User: The target is a bacterial cytochrome c domain-containing protein: MLRQIFKHISKLFSLLVLTSLLACTNQSEPALQQSVTAPNKPVNYQRWYTTQQVEQGQALYTQYCQACHLANAKGTQSWKKRLEDGSFPPPPLNGTAHAWHHSLEVLMRVIHQGGIPMGGRMPAFGETLSDDEKRAVIAYFQSFWPDEIYQKWAQMNAR

The starting binder is a nanobody: QVQLVESGGGLVQAGGSLRLSCAASESIPSSYSMGWFRQAPGPEREFVATITWGAGFTYYRNSVKGRFTISRDNAKNTVYLQMNNMKPEDTAVYYCAAADTWLIEDPEEVDYWGQGTQVTVSS

Where do they meet?

Reply: The site spans target helices around H101, V106, R109 and M156, and loops carrying R82, H102, S103 and M118. The nanobody engages it mainly through CDR3 and CDR2. Numbering is sequential along each chain, not by an antibody scheme. All structures and outcomes here are computed estimates, and none has been measured. Each variant is compared with the template, the best design so far.

User: What does D106E do in the binder's CDR3?

Reply: It is predicted to bind worse. D106 hydrogen-bonds to target H101 and rests against M156. Glutamate keeps the charge, but the variant cannot be placed reliably, perhaps because the extra length fits poorly.

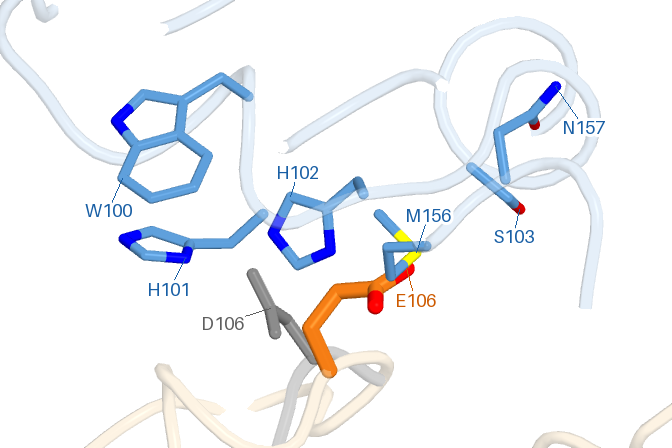
D106E near target H101 and M156, with the old side chain gray, the new one orange and target residues blue. Each close-up shows one of several predicted models, with close polar atoms joined by dashes; only those that persist from model to model count as bonds in the text.

User: And W102F, in the same loop?

Reply: This variant is superior by the score and becomes the template. Tryptophan contacts target V110 and M118; phenylalanine keeps both and adds V106 and R109 as the binder shifts. The smaller ring may settle more easily into this largely nonpolar patch.

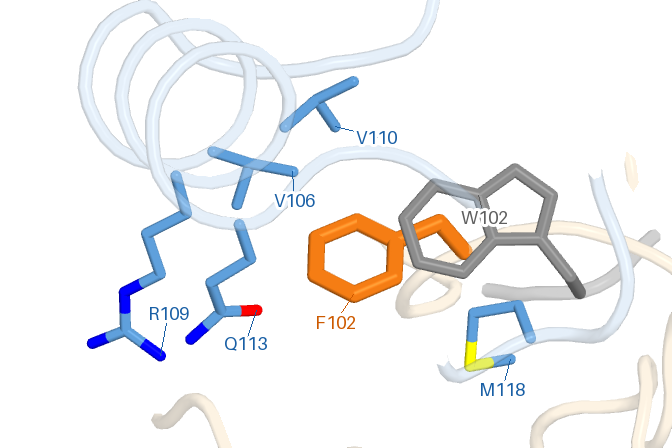
W102F among target V106, R109, V110 and M118.

User: What about S31W in CDR1?

Reply: It is expected to reduce affinity sharply. Serine only grazes target R82 and M118, and with tryptophan no dependable binding arrangement emerges. The contacts do not explain why.

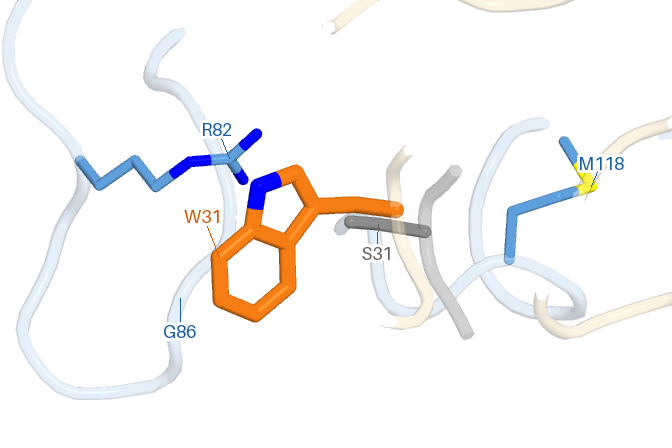
S31W beside target R82, G86 and M118.

User: How does E105G in CDR3 fare?

Reply: Far worse binding is predicted, with no trustworthy placement. The binder's E105 hydrogen-bonds to target H102 and to both the side chain and backbone of S103, while touching V106. Glycine removes what is probably a polar anchor.

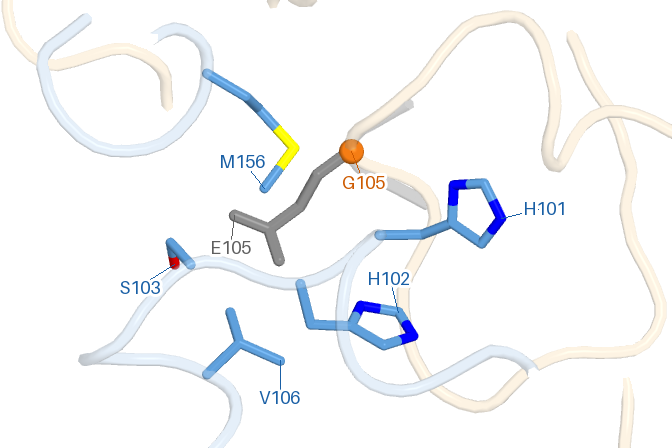
E105G near target H102, S103 and V106.

User: What if S31W, Y32I and T101D come together?

Reply: The combination is expected to enhance affinity greatly, and all three enter the template. The binder shifts, and W31 lies against target R82 and G86. In CDR3, T101 only brushes target H102, whereas D101 hydrogen-bonds to it and contacts H98. Neither tyrosine nor isoleucine at binder position 32 touches the target consistently. No single substitution can take the credit, though the effect of S31W evidently depends on its companions.

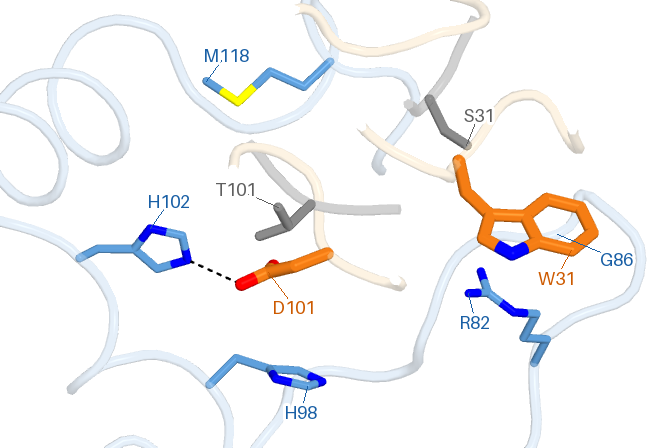
S31W and T101D with target R82, G86, H98 and H102.

User: What happens with L103S in CDR3?

Reply: The variant is far inferior by the score. Leucine sits against target V106, which serine hardly reaches, and binder D106 also loses target M156. A small polar group seems a poor replacement for that hydrophobic contact.

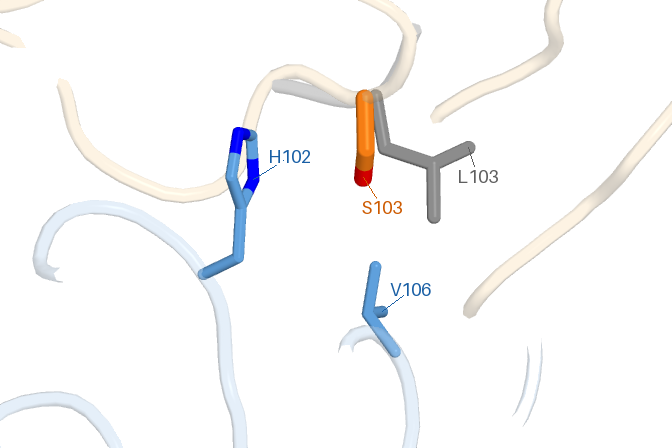
L103S beside target H102 and V106.

User: And Y59H in CDR2?

Reply: Predicted binding is about the same, so the template keeps tyrosine. Both rings lie against target E105 and V106. Histidine trades a hydrogen bond with target E105 for one with R109, which may offset the loss.

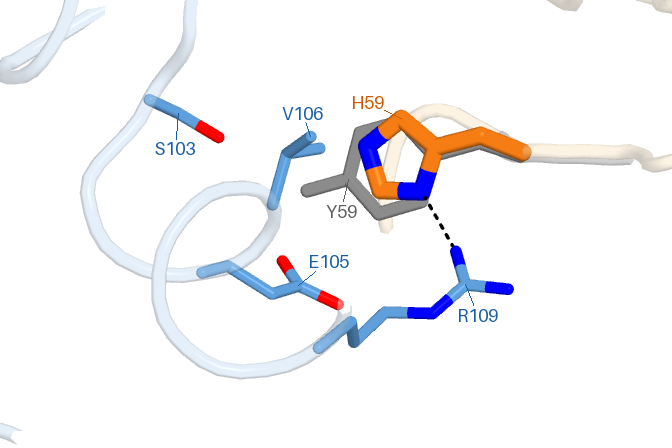
Y59H with target E105, V106 and R109.

User: What does D101N do?

Reply: A large drop in affinity is expected. Asparagine loses the hydrogen bond to target H102 and makes only glancing contact with it and H98. Binder F102 also loses target H102. Since the two side chains are similar in size, the carboxylate probably matters beside these histidines.

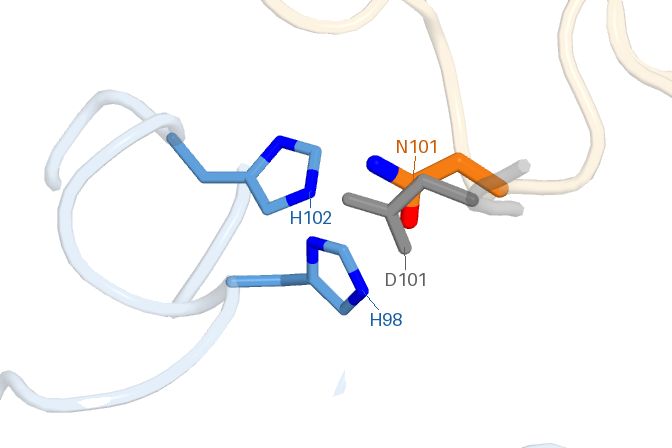
D101N next to target H98 and H102.

User: How about Y59N?

Reply: It is predicted to bind much worse. Asparagine retains target V106 but loses both the packing and the hydrogen bond with target E105, and other contacts rearrange. Given that histidine is tolerated, this position appears to favor a ring with a polar group.

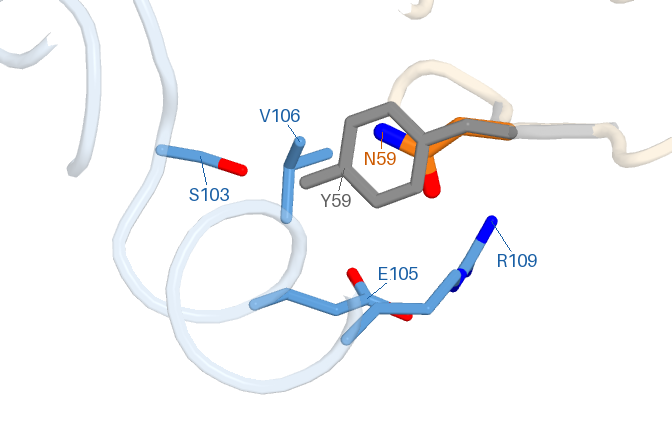
Y59N near target E105, V106 and R109.

User: What about F57Y, also in CDR2?

Reply: This is expected to enhance affinity, and it joins the template. Phenylalanine lies against target R109, Q113 and M118. Tyrosine keeps those, adds P117, and hydrogen-bonds to R109 and Q113. Its hydroxyl likely suits the polar edge of this patch.

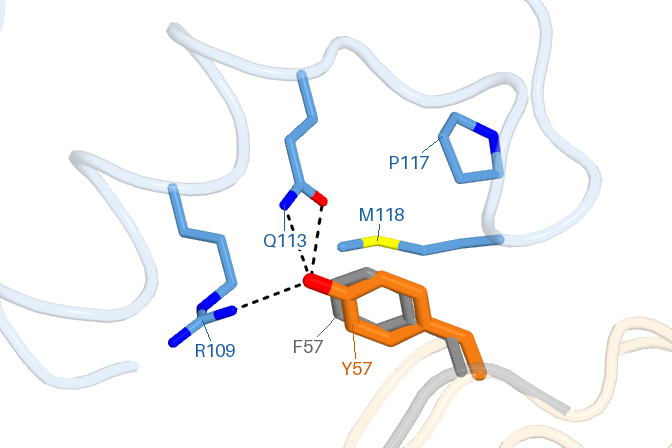
F57Y among target R109, Q113, P117 and M118.

User: And Y57L?

Reply: By the score, it is far inferior. Leucine loses both hydrogen bonds and only skims target R109, Q113 and M118. Phenylalanine maintains packing here without a hydroxyl, so the broad ring itself probably counts.

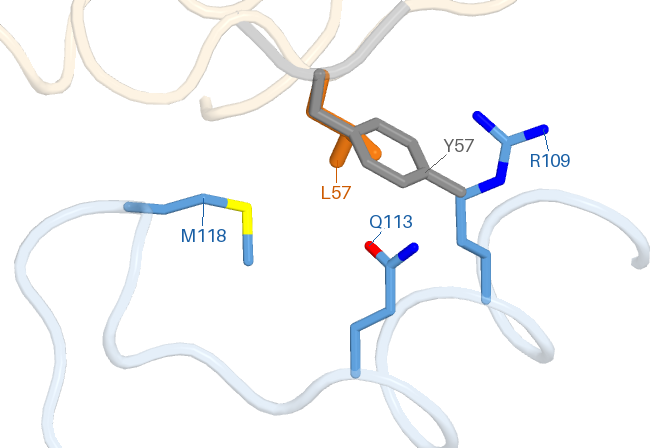
Y57L beside target R109, Q113 and M118.

User: What does D101E change?

Reply: The prediction is much worse binding. Glutamate still hydrogen-bonds to target H102 but leaves H98. The binder shifts, and its Y57 loses target R109. Together with D101N, this suggests that both charge and short reach matter.

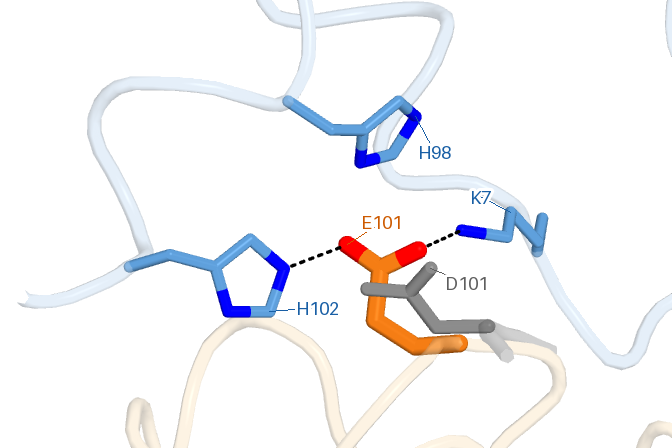
D101E near target H98 and H102.

User: And the binder's E105D?

Reply: It is inferior by the score. Aspartate still hydrogen-bonds to target S103, adds a bond to H102 and touches V106, but no longer packs against H102 or S103. Binder E108 also loses its salt bridge to target K152. The shorter side chain may retain the anchor at the expense of the surrounding fit.

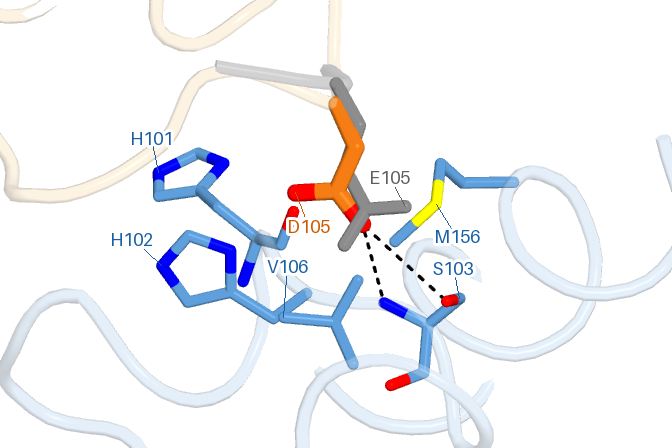
E105D with target H102, S103 and V106.

User: How does Y57R fare?

Reply: Affinity is expected to fall steeply, and the binder has no reliable position. Arginine removes the ring that spans target R109, Q113, P117 and M118, and its positive charge may repel R109.

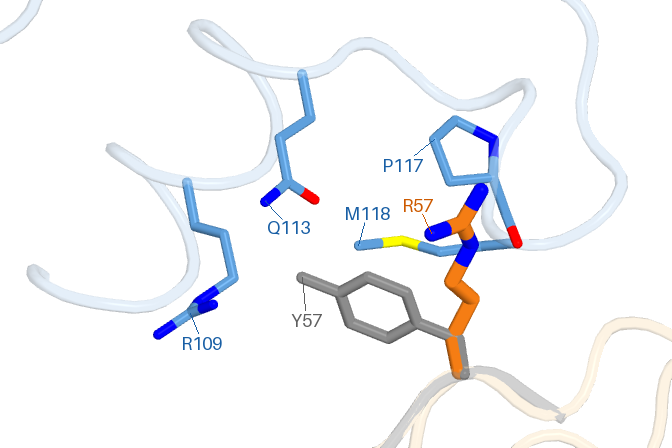
Y57R near target R109, Q113, P117 and M118.

User: What about Y57W, D100Y and F102L together?

Reply: This variant is predicted to bind far worse. In a shifted complex, W57 keeps a hydrogen bond to target Q113 but loses R109 and P117. Replacing D100 in CDR3 removes a salt bridge to target R82, and the tyrosine finds no lasting partner. L102 retains target H102, V110 and M118 but loses V106. Any of these losses could contribute.

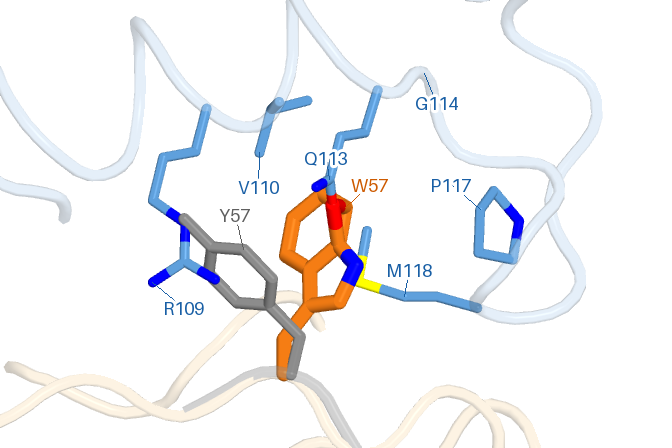
Y57W with target R109, V110, Q113 and M118.

User: And W31Q, D101H and P107Y together?

Reply: They are expected to reduce affinity substantially. Q31 gives up tryptophan's packing against target R82 and G86. Binder H101 still contacts target H98 and hydrogen-bonds to H102, but lacks the negative charge. In CDR3, P107 just grazes target R159, and Y107 makes no stable contact. The binder also shifts, losing the salt bridge from its framework E44 to target R159. The individual effects cannot be separated.

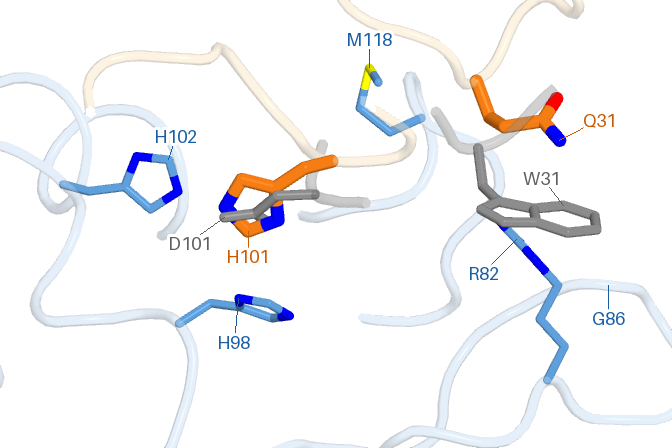
D101H and W31Q with target R82, G86, H98 and H102.

User: Which design is best overall?

Reply: The template carrying S31W, Y32I, F57Y, T101D and W102F is far superior to the start by the score, and its interface is predicted with confidence. Its sequence is: QVQLVESGGGLVQAGGSLRLSCAASESIPSWISMGWFRQAPGPEREFVATITWGAGYTYYRNSVKGRFTISRDNAKNTVYLQMNNMKPEDTAVYYCAAADDFLIEDPEEVDYWGQGTQVTVSS

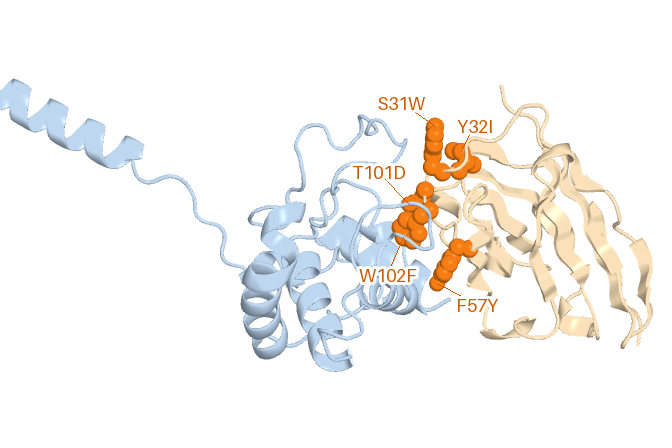
The final complex, with the target pale blue, the binder pale orange and side chains that differ from the start as orange spheres.

User: What does this target want from a binder?

Reply: The predictions favor acidic CDR3 side chains of particular lengths along the target's histidine-rich stretch: aspartate at binder 101 for target H98 and H102, glutamate at 105 for S103, and aspartate at 106 for H101.

Beside them, they favor hydrophobic packing, with binder F102 against target V106, V110 and M118, and binder L103 against V106. In CDR2, tyrosine is preferred at 57, facing target R109 and Q113, and tyrosine or histidine at 59. Binder W31 is favored only in combination with I32 and D101. Salt bridges from binder D100, E108 and E44 reach target R82, K152 and R159, respectively, though none is tested alone.

The predictions argue against changing the length of the acids at binder 101, 105 and 106, removing the charge at 101 or 105, putting a small polar residue at 103, or giving up the rings at 57 and 59, including for a positive charge beside target R109.